Student: The target is bacterial molybdopterin-guanine dinucleotide biosynthesis protein B: MAKKAIPVIAIVGRSKVGKTTLIEKLIPLFTRKGFKVATIKHHLHDFDIDYPGKDSFRHKQAGAKLTMIVSPRKIGFVENLEEEIGIEEICNRYLYNIDIVIAEGFKRASIPKIEVFQKRAGNLPVCNNDKQLIAIVTDDTIDMPVPLFKTRDIDGIAEFIMEKFF

The starting minibinder is: ISDAEKRRMLAEVAALFGELGAERLQEGFRDLAESEDIQVVRRYSEEDLRWMVRFARRKARRQRAAARR

The predicted pose of the binder on its target:
């Protein structure tokens, strides 16, 4: 059976430059066209998606490696990892029936990157020397060897991604 | 446009992705075109479907042109 890697694109940038907002606006442009989208957010610190006292949290506290919550139309889970896994392994292990992955963060991963840049947040893009930077989203003036998109040009950004990866 | 026309456009997109060797996309769009749940088909606007047909046709033409080189 022929196997095709799922396109994975990182949305990167400094804190509070609008990465989440861009991702929120991109998702419907893909899903409206029939693409199944997954998102992955890189957190630098541990997190909980449930609260102390919830049944799922109590199962985890008791030592479960993986706890799942299942309803008729949704599934959620938390898995303890012994070590950090890369975005390729995350995709191989957990993603099924997905056409594109949009990652928030992962600036150090070896994947294509679109940076949201604002001059007020820093003088240079975080991917200034990254050969896997493929575009910058900014309303500022900057001289970079990649396509630039205004933050408002969501359709142009989505079309660029579709042309490059599909 | 009618639901039947939307299904035909989805099926054309699937066929074009099949020509491109994108088997996963082909299967996905075929499943949409053949869905028994009409609400799945109805969520796609005519504008979005026409865009997808043009996009897939353009990709297929570019692949055929590149193969001649």
């Amino acid at each position: 059976m022929a196997k095709k890697a799922i396109p994975v694109i990182a949305i990167v940038g400094r804190s509070k430059v609008g990465k989440t907002t861009l991702i929120e606006k991109l998702i419907p442009l893909f899903t409206r066209k029939g693409f199944k989208v997954a998102t992955i957010k890189h957190h630098l610190h541990d997190f909980d998606i449930d609260y102390p006292g919830k049944d799922s949290f109590r199962h985890k506290q008791a030592g479960a490696k993986l706890t799942m919550i299942v309803s008729p139309r949704k599934i959620g889970f938390v898995e303890n990892l012994e070590e950090e896994i890369g975005i390729e392994e995350i995709c191989n292990r957990y993603l099924y029936n997905i056409d594109i992955v949009i990652a928030e963060g992962f600036k150090r991963a070896s994947i294509p990157k679109i940076e949201v840049f604002q001059k007020r947040a820093g003088n240079l893009p975080v991917c200034n020397n990254d050969k896997q930077l493929i575009a910058i989203v900014t309303d500022d003036t900057i001289d970079m060897p990649v396509p630039l998109f205004k933050t408002r040009d969501i359709d142009g950004i989505a079309e660029f991604i579709m042309e490059k990866f599909f | 446009i009618s639901d039947a026309e939307k299904r035909r456009m989805l099926a054309e997109v699937a066929a074009l992705f099949g020509e491109l060797g994108a088997e996963r996309l082909q299967e996905g769009f075929r499943d949409l075109a053949e869905s028994e749940d009409i609400q799945v088909v109805r969520r796609y606007s005519e504008e979005d479907l026409r865009w997808m047909v043009r996009f897939a046709r353009r990709k297929a033409r570019r692949q055929r042109a590149a193969a001649r080189r």

Every structure and effect here comes from comparing computed models, not from measurement.

Would threonine in place of the binder's Arg24 be considered an affinity-maturing change?

Tutor: No, it erodes predicted affinity. Arg24 hydrogen-bonds to the backbone of the target's Ile98, and with threonine the binder finds no reliable placement. Threonine is probably too short to span that gap.

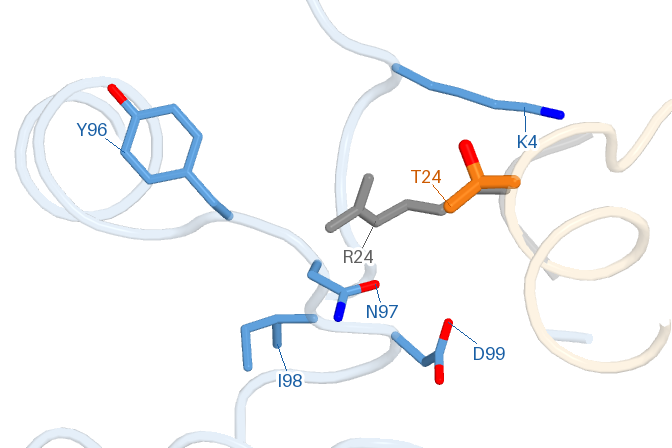
Threonine in place of Arg24 near target Ile98, with the old side chain gray, the new one orange and target residues blue. Only one of the repeated predictions is pictured each time, with dashes for its possible hydrogen bonds; the text goes by what most predictions agree on, which may be fewer bonds.

Student: Give me a call on glutamate in place of Met52: keep, cut, or indifferent?

Tutor: Cut; modelled binding worsens. Met52 rests against the target's Lys33 and Phe35, whereas this candidate has no convincing docked arrangement. Burying a charge beside an aromatic ring is likely costly.

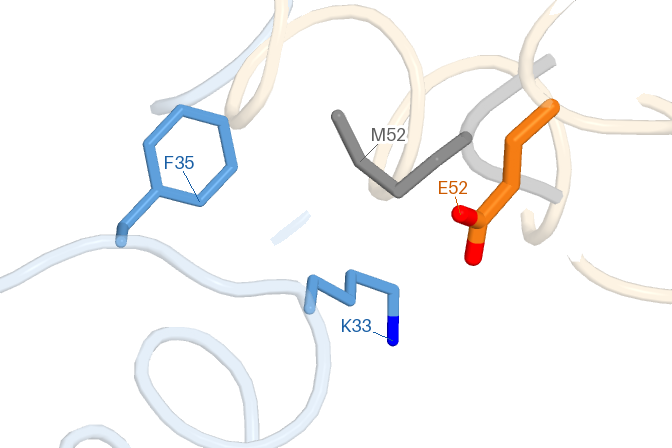
Glutamate in place of Met52, overlaid on the parent's pose by target Lys33 and Phe35.

Student: Does isoleucine in place of Phe29 weaken binding?

Tutor: Yes, it is predicted to. Phe29 lies over the target's Lys33 and Gly34, and isoleucine leaves the docking uncertain. Glycine exposes the backbone, which a flat ring may cover better than a branched chain.

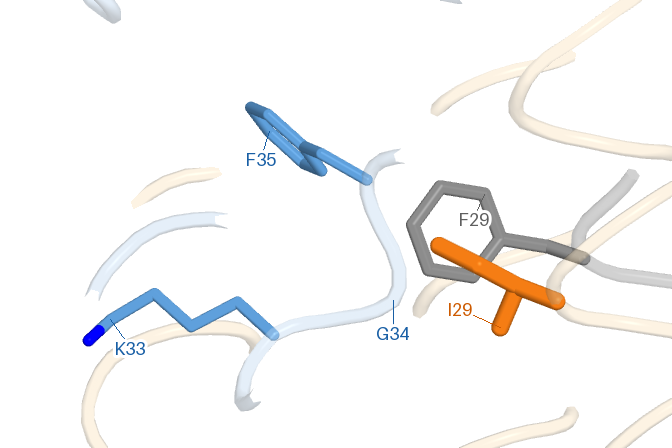
Isoleucine in place of Phe29, beside target Lys33, Gly34 and Phe35.

Student: Does the binder bind better with glutamine in place of Phe29?

Tutor: No, predicted binding is worse, and no clear complex emerges. Neither this polar chain nor the hydrophobic isoleucine substitutes for phenylalanine, suggesting that the ring's shape matters.

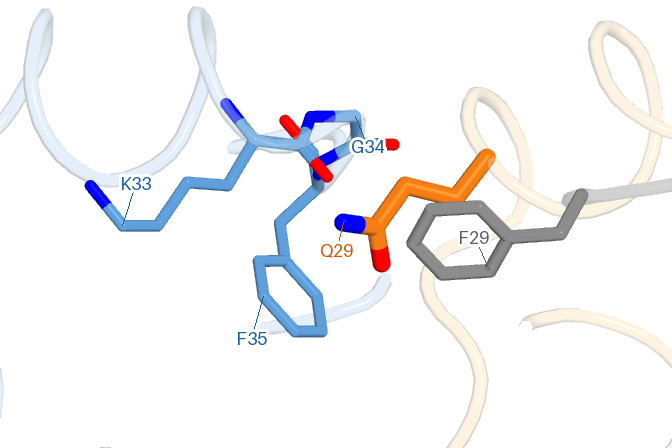
Glutamine in place of Phe29, laid onto the parent's pose near target Lys33, Gly34 and Phe35.

Student: Gain, loss or no change from lysine in place of Asp48?

Tutor: A predicted loss. Asp48 forms salt bridges with the target's Arg32 and Lys33. Lysine would bring a positive charge to that positive pair, which may explain why its placement is unresolved.

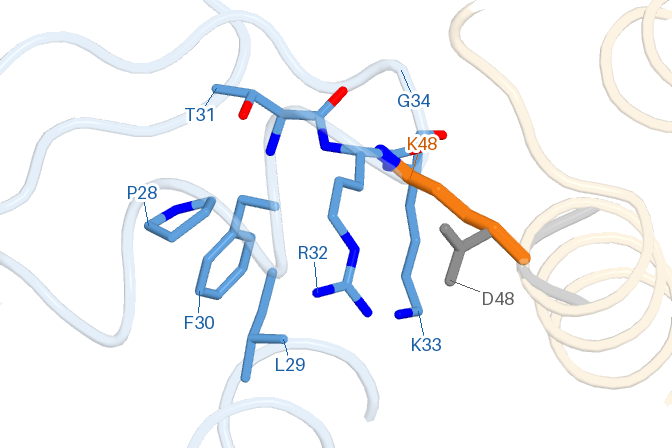
Lysine in place of Asp48, superimposed on the parent's pose near target Arg32 and Lys33.

Student: Would you keep or drop the candidate with tyrosine in place of Leu32?

Tutor: Keep it; computed binding improves, and it becomes the parent sequence. Leucine only grazes the target's Gly34. Tyrosine packs against target Gly34 and Lys36, hydrogen-bonding to the glycine's backbone and to the lysine, so its reach and hydroxyl seem useful. The binder's Phe17 also gains contact with target Phe35.

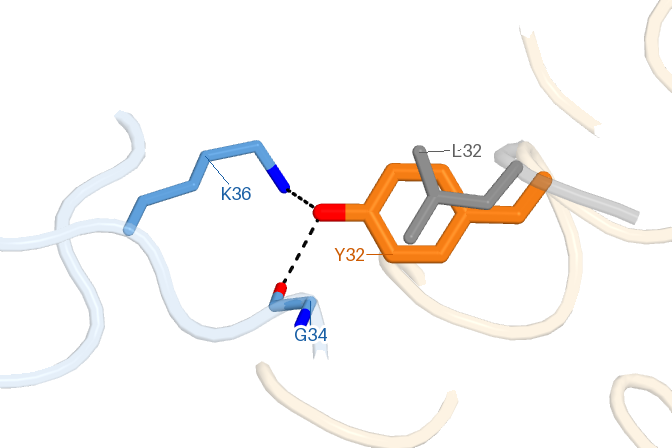
Tyrosine in place of Leu32, with target Gly34 and Lys36.

Student: Would leucine in place of Asp48 count as affinity-maturing?

Tutor: No, expected affinity falls steeply, with no trustworthy pose. Leucine is similar to aspartate in shape but cannot form its salt bridges to target Arg32 and Lys33. Together with the lysine result, this points to a need for negative charge.

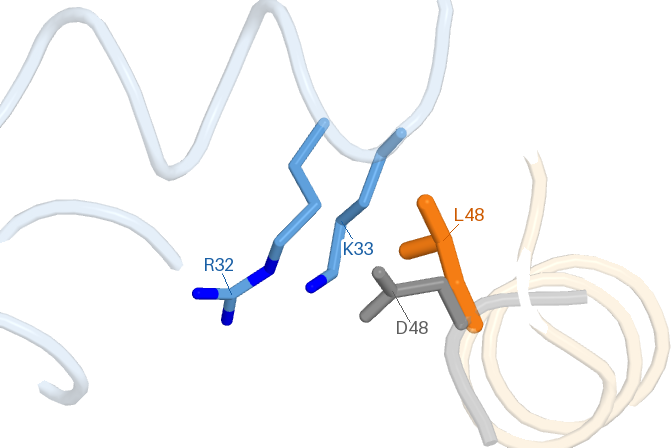
Leucine in place of Asp48, overlaid on the parent's pose by target Arg32 and Lys33.

Student: Your call on phenylalanine in place of Tyr44: keep, cut, or indifferent?

Tutor: Keep; predicted binding improves greatly, so the mutation joins the parent sequence. In this binder loop, tyrosine lies against target Gly34, while phenylalanine covers Lys33 too. Shedding the hydroxyl may let the ring settle more snugly, although the binder's Phe29 loses contact with target Phe35.

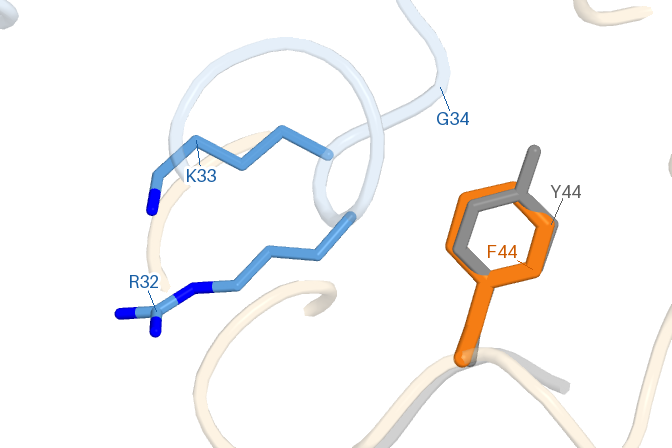
Phenylalanine in place of Tyr44, beside target Arg32, Lys33 and Gly34.

Student: Does leucine in place of Met52 weaken binding?

Tutor: Yes, severely in the prediction, which no longer places the binder with confidence. Hydrophobicity alone seems insufficient: methionine's flexible, unbranched chain may fit against target Lys33 and Phe35 in a way leucine cannot.

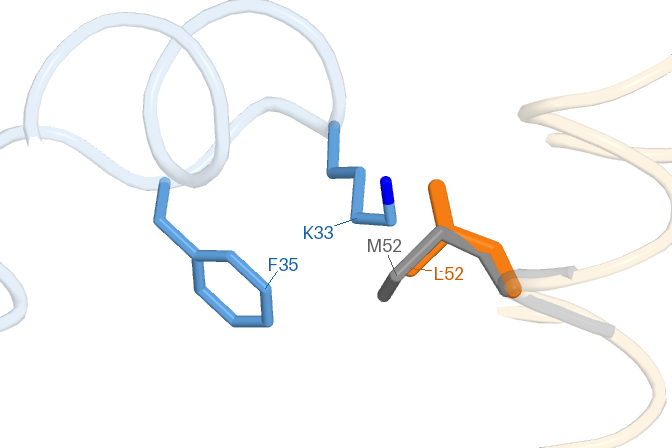
Leucine in place of Met52, laid onto the parent's pose with target Lys33 and Phe35.

Student: Is binding better with proline in place of Arg58?

Tutor: No, it is modelled as far worse, without a dependable pose. Arg58 makes a salt bridge to the target's Glu163. Proline removes that charge and probably distorts the binder's fourth helix, and this candidate cannot separate the two effects.

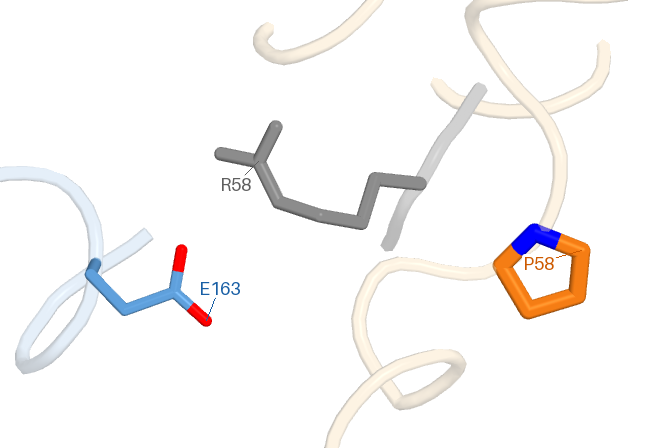
Proline in place of Arg58, superimposed on the parent's pose near target Glu163.

Student: Gain, loss or no change from asparagine in place of Ala22?

Tutor: A large predicted gain, carried into the parent sequence. Alanine, in a binder loop, has no steady target contact, and asparagine merely brushes target Lys4. The binder's Phe29 regains target Phe35, but these small changes do not explain so large an effect.

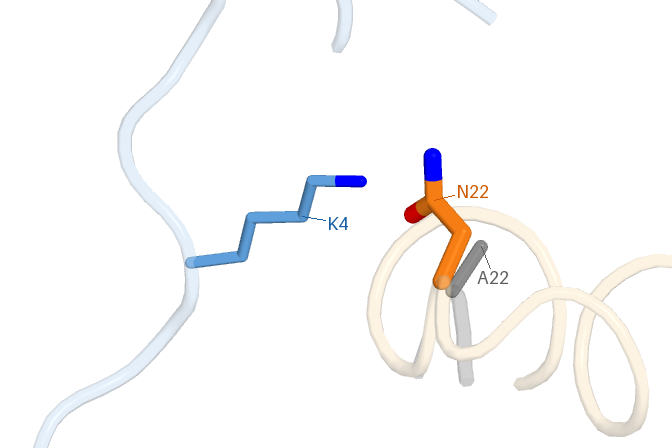
Asparagine in place of Ala22, near target Lys4.

Student: Would you keep or drop aspartate in place of Leu25?

Tutor: Drop it; predicted binding suffers badly. Leu25 nestles among the target's Phe35, Asp99 and Phe166, while the aspartate candidate has no settled position. A carboxylate probably suits neither the two rings nor the neighbouring acid.

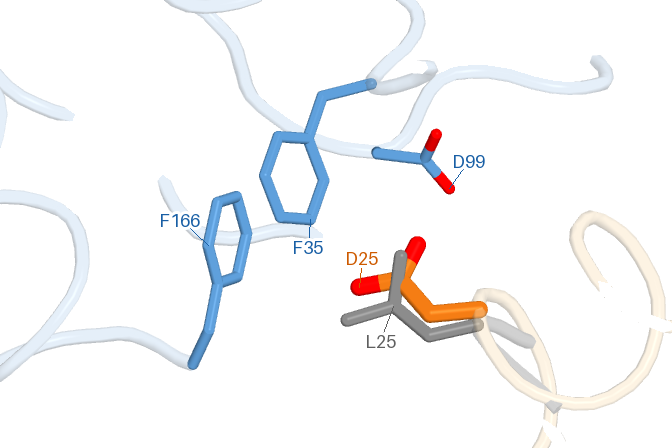
Aspartate in place of Leu25, overlaid on the parent's pose among target Phe35, Asp99 and Phe166.

Student: Would tyrosine in place of Phe17 mature affinity?

Tutor: No, computed affinity stays about flat, so the parent sequence retains Phe17. Packing against target Phe35 gives way to glancing contact with Phe35 and Phe166. The binder's Asp48, Trp51 and Met52 also lose packing against target Lys33, Glu159 and Phe35, respectively. The contacts do not show why this costs so little.

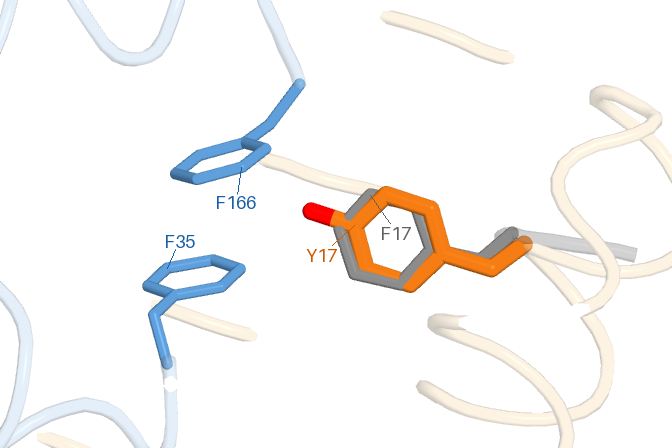
Tyrosine in place of Phe17, with target Phe35 and Phe166.

Student: Keep, cut, or indifferent on phenylalanine in place of Trp51?

Tutor: Indifferent; modelled binding is essentially level, and Trp51 stays. Both side chains meet the target's Lys33, Glu159 and Met162, so the smaller ring appears sufficient, even though the binder's Phe29 loses touch with target Phe35.

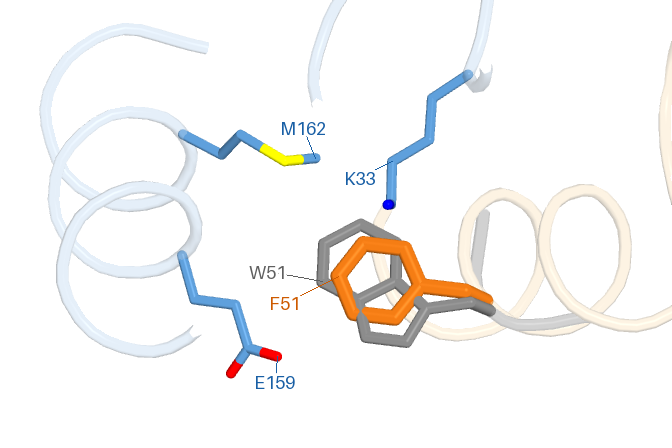
Phenylalanine in place of Trp51, beside target Lys33, Glu159 and Met162.

Student: Does histidine in place of Leu25 weaken binding?

Tutor: Yes, it is expected to. Histidine keeps leucine's target neighbours, Phe35, Asp99 and Phe166, and the binder's Lys59 even adds packing and a hydrogen bond to the backbone of Phe166. As with aspartate, the likely cost is putting a polar group in a largely hydrophobic spot.

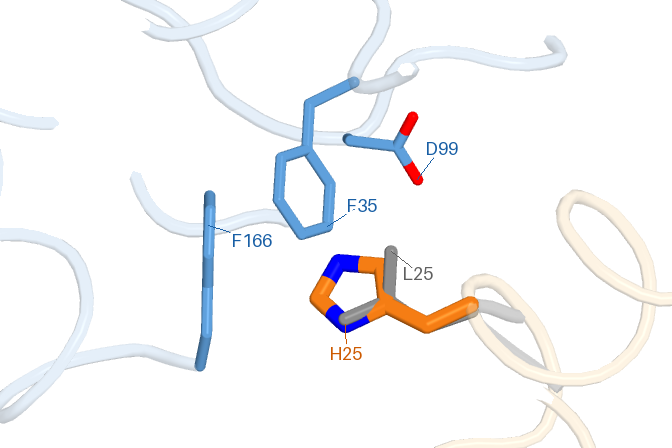
Histidine in place of Leu25, among target Phe35, Asp99 and Phe166.

Student: Does the binder hold the target better with tyrosine in place of Met52?

Tutor: No, much worse by prediction, with no credible docking. The ring may be too bulky for methionine's space against target Lys33 and Phe35. With glutamate and leucine also losing, this site seems to want something both slender and nonpolar.

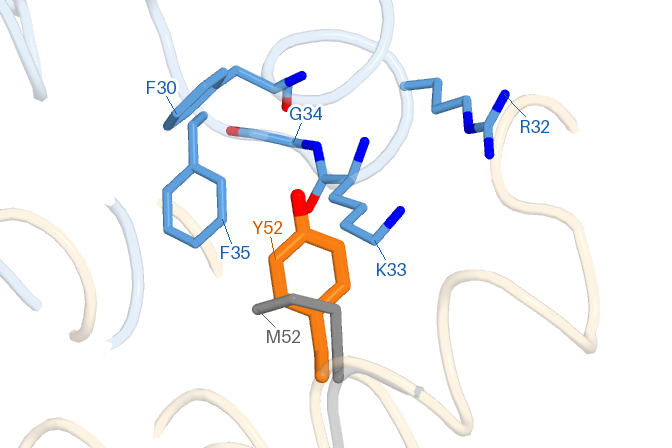
Tyrosine in place of Met52, laid onto the parent's pose near target Lys33, Gly34 and Phe35.

Student: Gain, loss or no change from glutamate in place of Asn22?

Tutor: A large computed loss. Glutamate turns a light touch on target Lys4 into a salt bridge, but the binder shifts: its Phe17 loses target Phe35, and its Phe29 loses target Lys33 and Phe35. The new charge pair apparently cannot repay that lost packing.

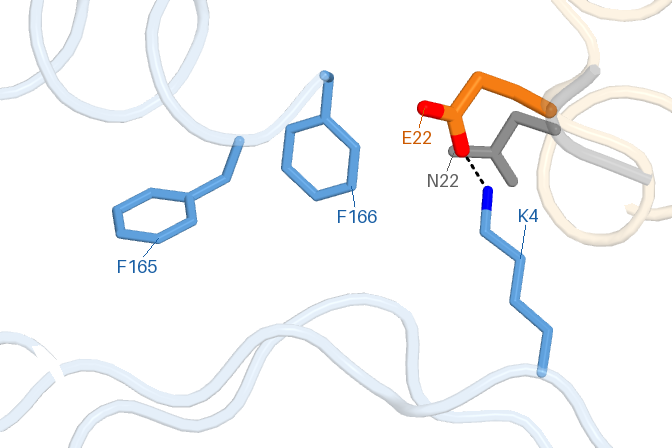
Glutamate in place of Asn22, with target Lys4, Phe165 and Phe166.

Student: Which candidate comes out best overall?

Tutor: The one with asparagine in place of Ala22, tyrosine in place of Leu32 and phenylalanine in place of Tyr44. It is predicted to bind far better than the start, with a confidently modelled interface.

Its sequence is: ISDAEKRRMLAEVAALFGELGNERLQEGFRDYAESEDIQVVRRFSEEDLRWMVRFARRKARRQRAAARR

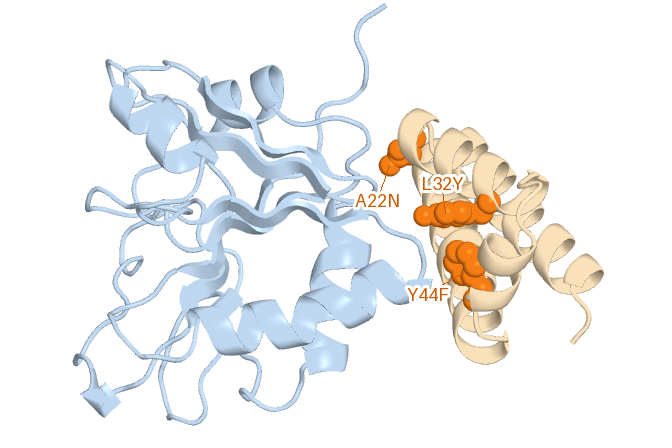
The whole final complex, with the target pale blue, the binder pale orange and side chains that differ from the start as orange spheres.

Student: What does this target want from a binder?

Tutor: The predictions favor close nonpolar packing around the target's Lys33, Gly34 and Phe35. On the binder, that means leucine at 25, phenylalanine at 29 and 44, and methionine at 52, with Tyr32 adding hydrogen bonds to target Gly34 and Lys36. Binder positions 17 and 51 each tolerate the other aromatic tried. The binder's Phe55 covers target Met162, Glu163 and Phe166, though no mutation tests it.

Around that packing, they favor matched polar partners. The binder's Asp48 pairs with target Arg32 and Lys33, and its Arg58, along with the untested Lys59 and Arg62, engages target Glu163. Its long Arg24 reaches the target backbone, at Lys4 in the final model, and asparagine is preferred at 22 for unclear reasons.

On the binder, they disfavor polar residues at 25, losing the ring at 29, and charge, branching or bulk at 52. They also argue against threonine at 24, removing the acid at 48, proline at 58, and a salt bridge from 22 that comes at the expense of aromatic packing.